Tuning a minibinder against a PqqD family protein

The surface this binder covers is a set of beta strands and a neighboring helix on the HPr-rel-A system PqqD family protein of Candidatus Accumulibacter. The 64-residue minibinder lays two helices across the strands and pairs a strand of its own with their exposed edge.

Target sequence: MTRLLYRQLGDGAVVFDTANWHTHILTPAAAVIFEVFAEAGNGDAIAESRALELLREELDVDPGSPEMQQVLRSLQEMGMLAG

Starting binder sequence: MTPEEVDRSEERIILGVVDLAEREGLSMKEIAAELVRRERANGFEVEAVVGENNFTVPAKPAPN

Backbone model:
Amino acid sequence: MTRLLYRQLGDGAVVFDTANWHTHILTPAAAVIFEVFAEAGNGDAIAESRALELLREELDVDPGSPEMQQVLRSLQEMGMLAG
Amino acid sequence: MTPEEVDRSEERIILGVVDLAEREGLSMKEIAAELVRRERANGFEVEAVVGENNFTVPAKPAPN
């Protein structure tokens, strides 16, 4: 069973975490990143190191940028990245 | 209420809010408020938590 269920909503997303019964409404930036991570983790959290690889390889994004670090921190706080 | 029944109930609530938000062009804040309203109407104790890149709505009495 997939732990993280989600739907695009406008240019953002709504995510339902079936393990913790939390619903997250994501900004567009977070939604794009989350969708890549969710696909890679097959609906479960992925390791932070793998997340950094995906940002560079799939999204061609600098994971060191302040904006991206803030998004990664938010996803980690929501339980969408494994430690 | 079984975990499966709660999952189905939550999914229906979420899809309803998503459908409304798409039709009406709701903001993230408005989506969160509507979700809270519908969760409470279905008997769940909830409140929205505001994050930097998200609004989070716990759907269960998860007294952290």

All structures and effects on binding described here come from computation, not measurement. Each candidate is built on and compared with the template, the best design so far. Target residues are labeled as such, and all others belong to the binder.

E52G with N54Q is expected to weaken binding. In the template, Glu52 rests against target Gln70 and Asn54 against target Met78. The candidate cannot be placed reliably on the target, so contacts offer no explanation, and neither substitution is kept.

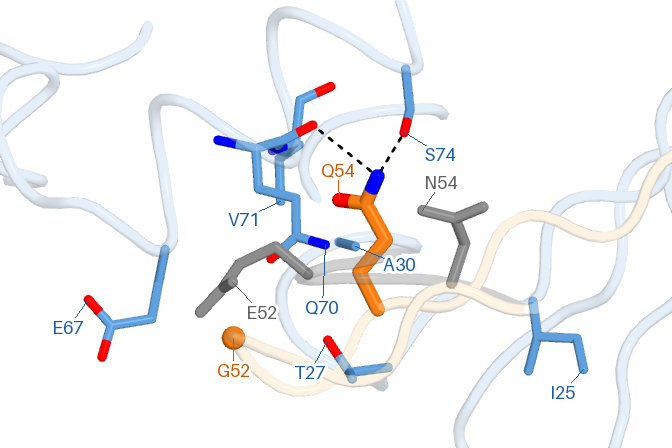
E52G and N54Q near target Gln70 and Ser74, with old side chains gray, new ones orange and target residues blue. Each close-up shows one of several predicted models, with close polar atoms joined by dashes; the description keeps to bonds found in a majority of the models.

I14V with V18L appears inconsequential for predicted binding. Position 14 still meets target Phe16, while position 18 keeps target Val14 and trades target Leu9 for target Arg7. The first helix seems to tolerate this modest reshaping of its aliphatic face. The template stays.

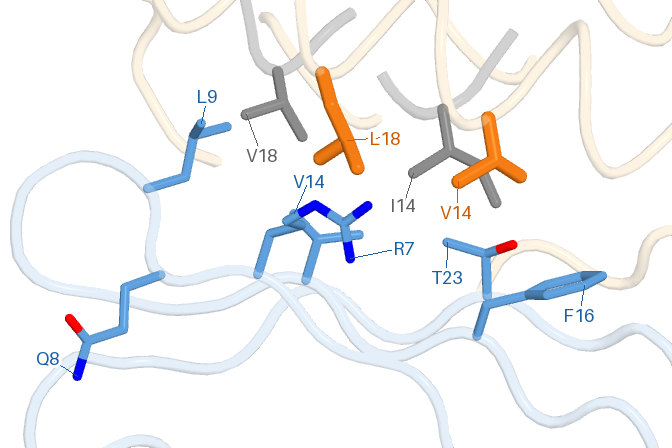
I14V and V18L with target Arg7, Leu9, Val14 and Phe16.

The modelled grip of the G51K and A59V variant neither tightens nor loosens. Lys51 only grazes target Gln70. Val59 retains alanine's backbone hydrogen bond to target Trp21, a bond that needs no particular side chain. Neither is adopted.

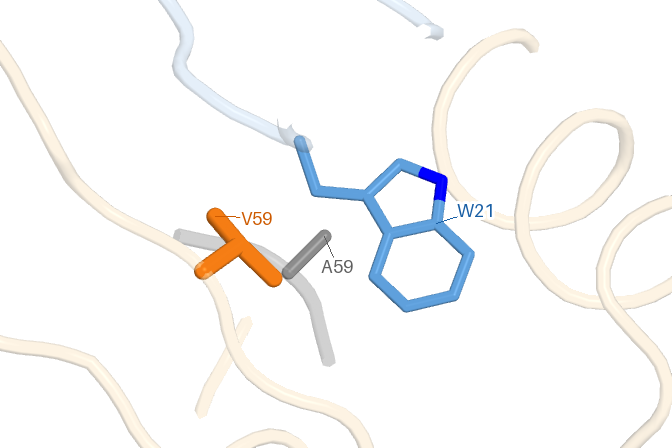
A59V beside target Trp21.

The N53T variant is predicted to bind the target worse and is set aside. Asn53, in the loop before the binder's strand, hydrogen bonds to target Ser74 and the backbones of target Thr27 and Gln70. Shorter, branched threonine may be unable to sustain this network, though its placement is too uncertain to tell.

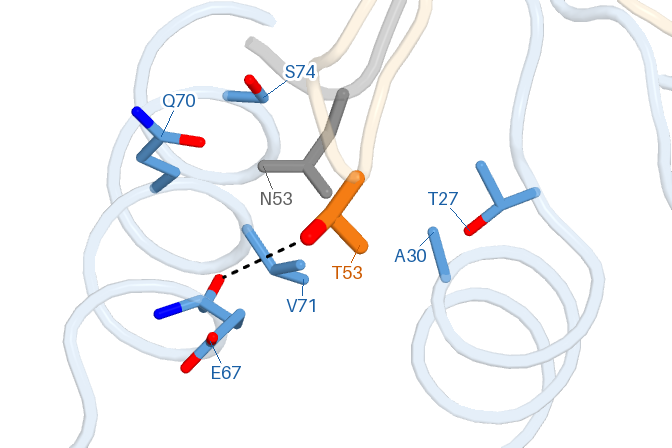
N53T among target Thr27, Gln70, Val71 and Ser74.

N54Y with F55I is expected to improve binding greatly. Where Asn54 touches only target Met78, Tyr54 also lies against target Ser74 and Glu77 and hydrogen bonds to the latter. Ile55 keeps the backbone pairing with target Ile25 but loses phenylalanine's packing there. A ring with a polar tip plausibly suits this partly polar target helix, although either substitution could contribute. Both enter the template.

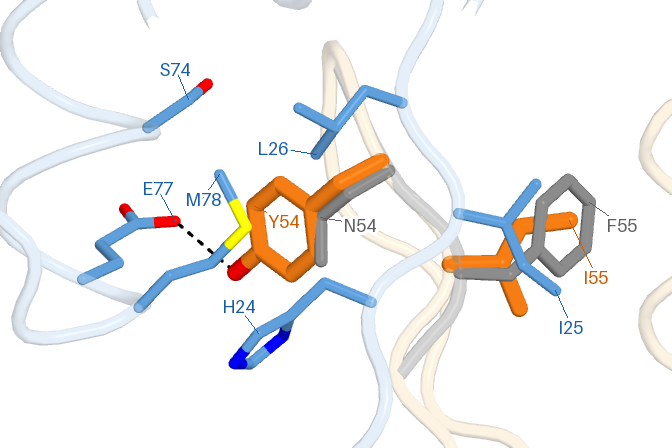
N54Y and F55I with target Ile25, Ser74, Glu77 and Met78.

D7L with Y54W appears detrimental to predicted binding. Leu7 adds packing against target Phe16 and Thr18. Trp54 settles among target His24, Leu26, Val71 and Leu75, bonding to the histidine instead of target Glu77, while Asn53 loses hydrogen bonds to target Thr27 and Ser74. The extra packing may not repay the lost polar contacts, and the pair is dropped.

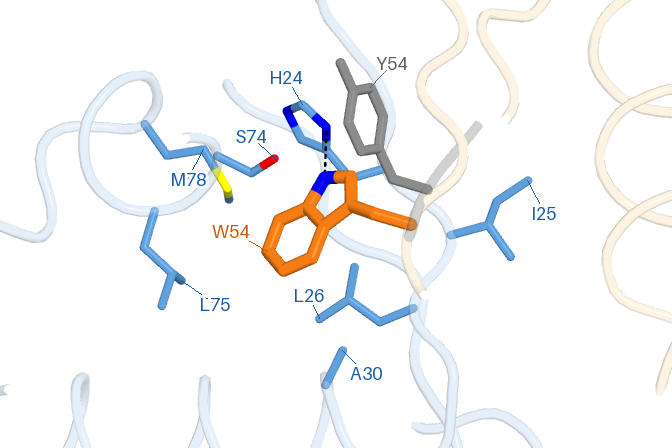
Y54W among target His24, Leu26, Leu75 and Met78.

The modelled grip of the E10L variant tightens sharply. Glu10, on the first helix, touches target Phe16, whereas leucine reaches both that ring and target Trp21. Pro3 and Asp7 also gain contacts with the tryptophan. Replacing a charge with hydrocarbon probably makes this aromatic patch easier to bury. Leu10 joins the template.

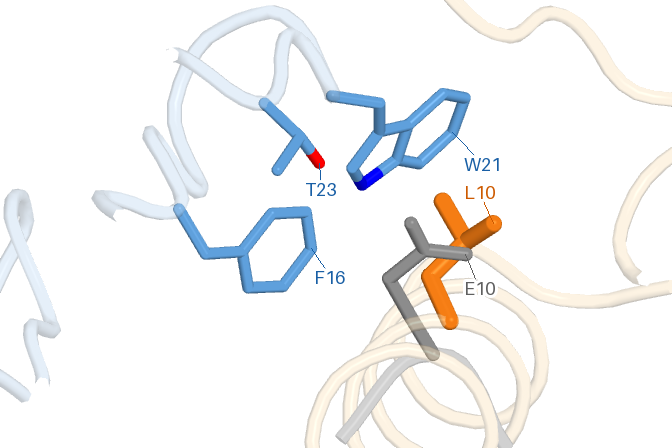
E10L beside target Phe16, Trp21 and Thr23.

The Y54F and I55A variant is predicted to bind far worse and is not kept. Lacking the hydroxyl that bonds to target Glu77, Phe54 sits much as tryptophan does, and Asn53 again loses its bond to target Ser74. Ala55 still pairs with target Ile25. The hydroxyl may matter, but so may the bulk removed from position 55.

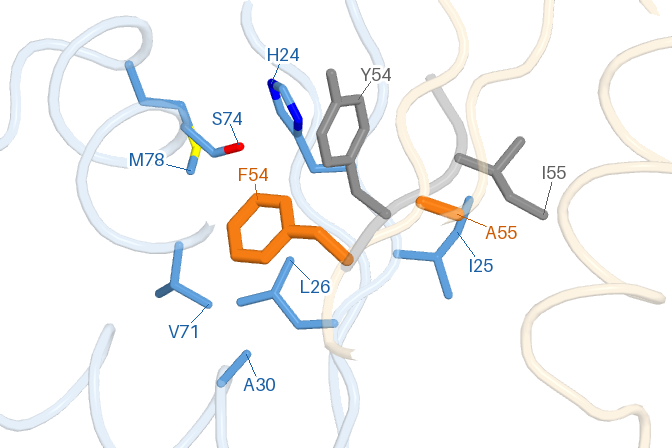
Y54F and I55A with target His24, Ile25, Leu26 and Met78.

L35F is expected to weaken binding severely, so leucine stays. Either side chain touches target Thr23 from the second helix, but with phenylalanine, Pro3, Asp7 and Leu10 all lose target Trp21, which meets binder Met1 and Ser9 instead. The larger ring may push the first helix out of position.

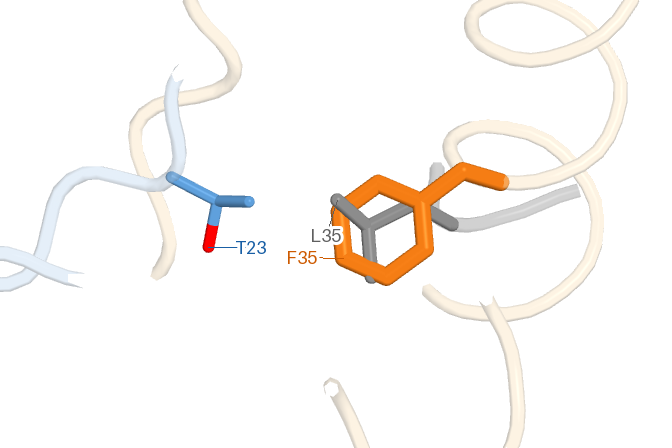
L35F beside target Thr23.

P3N with L10E appears strongly detrimental to predicted binding. Both positions lose contact with target Trp21, leaving Glu10 against target Phe16 alone. This agrees with the effect of E10L by itself, although losing Pro3 may add to the cost. The template is unchanged.

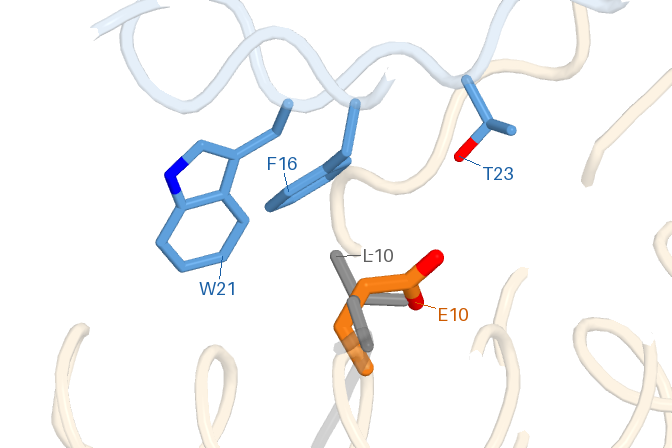
L10E beside target Phe16, Trp21 and Thr23.

The computed grip of the V6M and E11L variant tightens. Met6 touches target Trp21 as valine does, while Leu11 nestles against target Leu5 and Phe16, which glutamate only skims. Extending the helix's nonpolar face is a likely reason, though the pair does not separate the two effects. Both are carried forward.

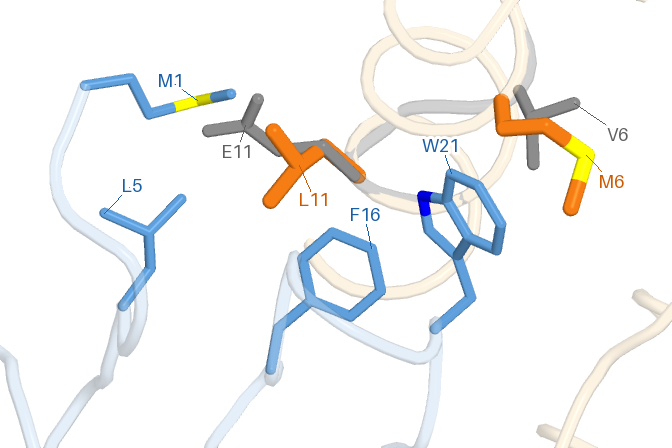
V6M and E11L with target Met1, Leu5, Phe16 and Trp21.

The M6V and P58K variant is predicted to bind about as well, and the template stands. Position 6 stays against target Trp21 and position 58 against target His22. Unless lysine masks a loss, the harmless return to valine suggests that Leu11 supplies most of the preceding gain.

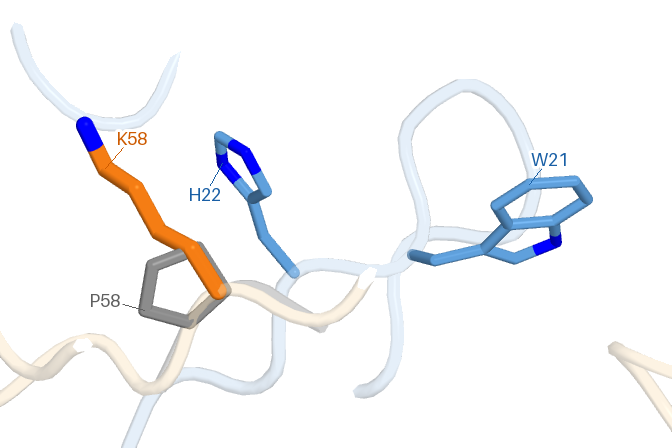
P58K beside target Trp21 and His22.

V18Y with T56H is expected to weaken binding greatly and is discarded. Tyr18 keeps valine's partners and adds hydrogen bonds to the backbones of target Leu5 and Val14. Position 56 switches its hydrogen bond from target His24 to target His22. Meanwhile Pro3 loses target Trp21, and Asp7 loses target Met1 and Thr18. Added bulk may unseat the first helix, but neither substitution can be singled out.

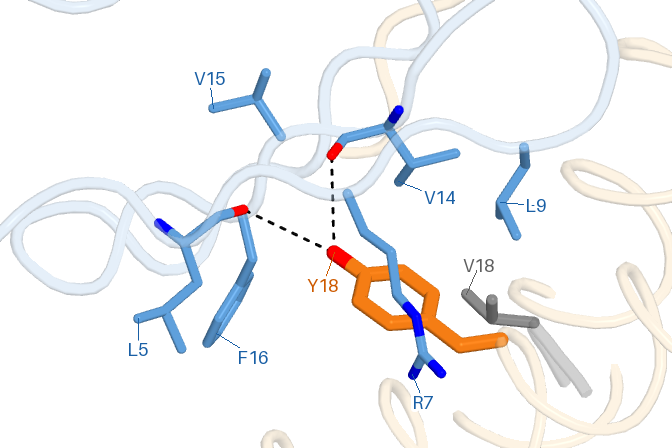
V18Y among target Leu5, Arg7, Leu9 and Val14.

D7L alone appears inconsequential for predicted binding, so Asp7 remains. Leucine gives up a hydrogen bond to target Trp21 and gains packing against target Phe16, perhaps an even trade. This points to Y54W as the liability in the earlier pairing, albeit on a different template.

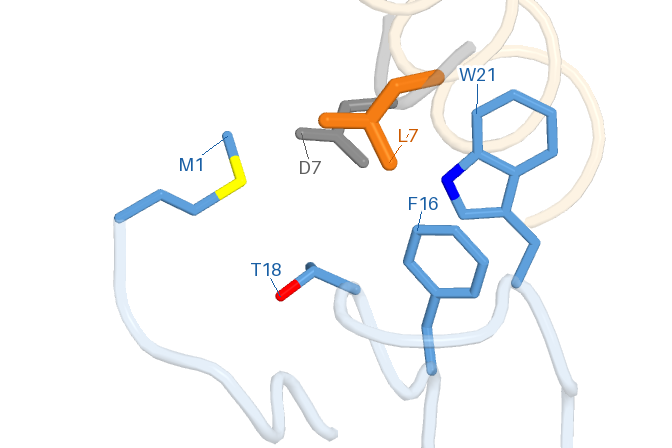
D7L among target Met1, Phe16, Thr18 and Trp21.

The modelled grip of the E39M and E52D variant is essentially unchanged. Position 39 hardly reaches target Thr23 with either side chain. Asp52 adds a hydrogen bond to target Gln70, which may be worth little if water competes for it. Neither substitution is retained.

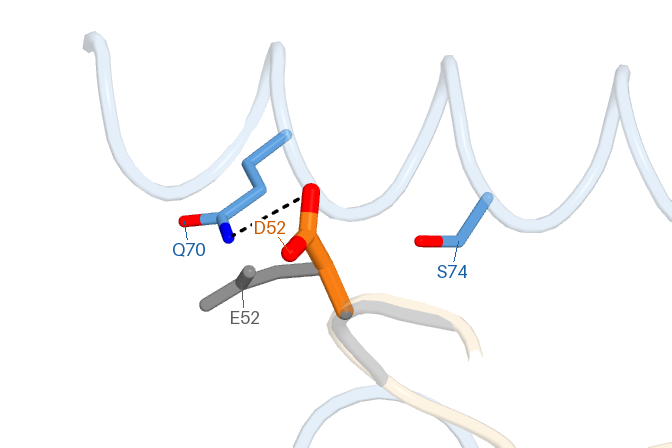
E52D near target Gln70 and Ser74.

The E22Q variant is predicted to bind about as well and is not adopted. Glu22 leans on target Leu9, whereas glutamine bonds to the backbone of target Gln8. Val18, Ala21 and Ile31 also lose target Leu9, possibly offsetting the new bond.

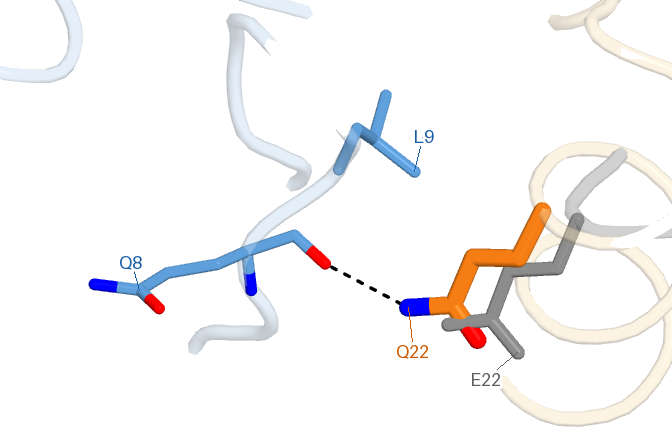
E22Q beside target Gln8 and Leu9.

The best design overall carries V6M, E10L, E11L, N54Y and F55I, and is predicted to bind far better than the start, with a confidently modelled interface.

Final binder sequence: MTPEEMDRSLLRIILGVVDLAEREGLSMKEIAAELVRRERANGFEVEAVVGENYITVPAKPAPN

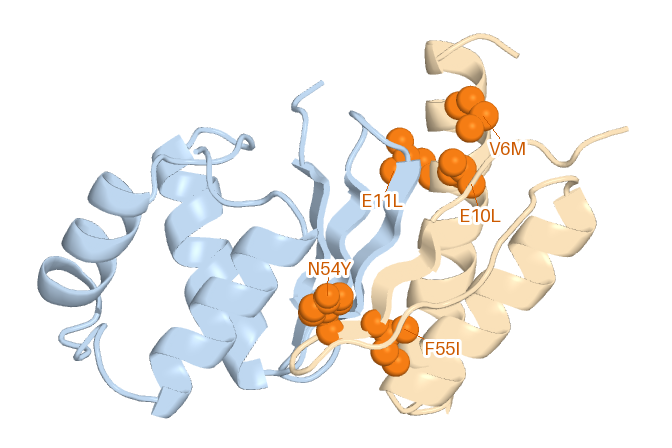
The whole final complex, with the target pale blue, the binder pale orange and side chains that differ from the start as orange spheres.

The predictions favor a binder that covers target Leu5, Phe16 and Trp21 with a nonpolar helix face. Leucine in place of glutamate at position 10 has the clearest support, and the same choice at position 11 probably helps. Along the target's strand edge, the favored design pairs its backbone through positions 53, 55, 57 and 59. It keeps Asn53 for hydrogen bonds to target Thr27 and Ser74, and combines Ile55 with a Tyr54 that reaches target Glu77.

Positions 6, 7, 22, 39, 51, 58 and 59 seem to tolerate the alternatives tried, as do 14 and 18 when they remain aliphatic. The predictions disfavor glutamate at 10, phenylalanine at 35 and threonine at 53. On the less direct evidence of paired substitutions, they also disfavor tryptophan at 54, Phe54 with Ala55, Gly52 with Gln54, and Tyr18 with His56. On this surface, a bulkier side chain's new contacts are not expected to help when they come at the cost of those around target Trp21 or binder Asn53.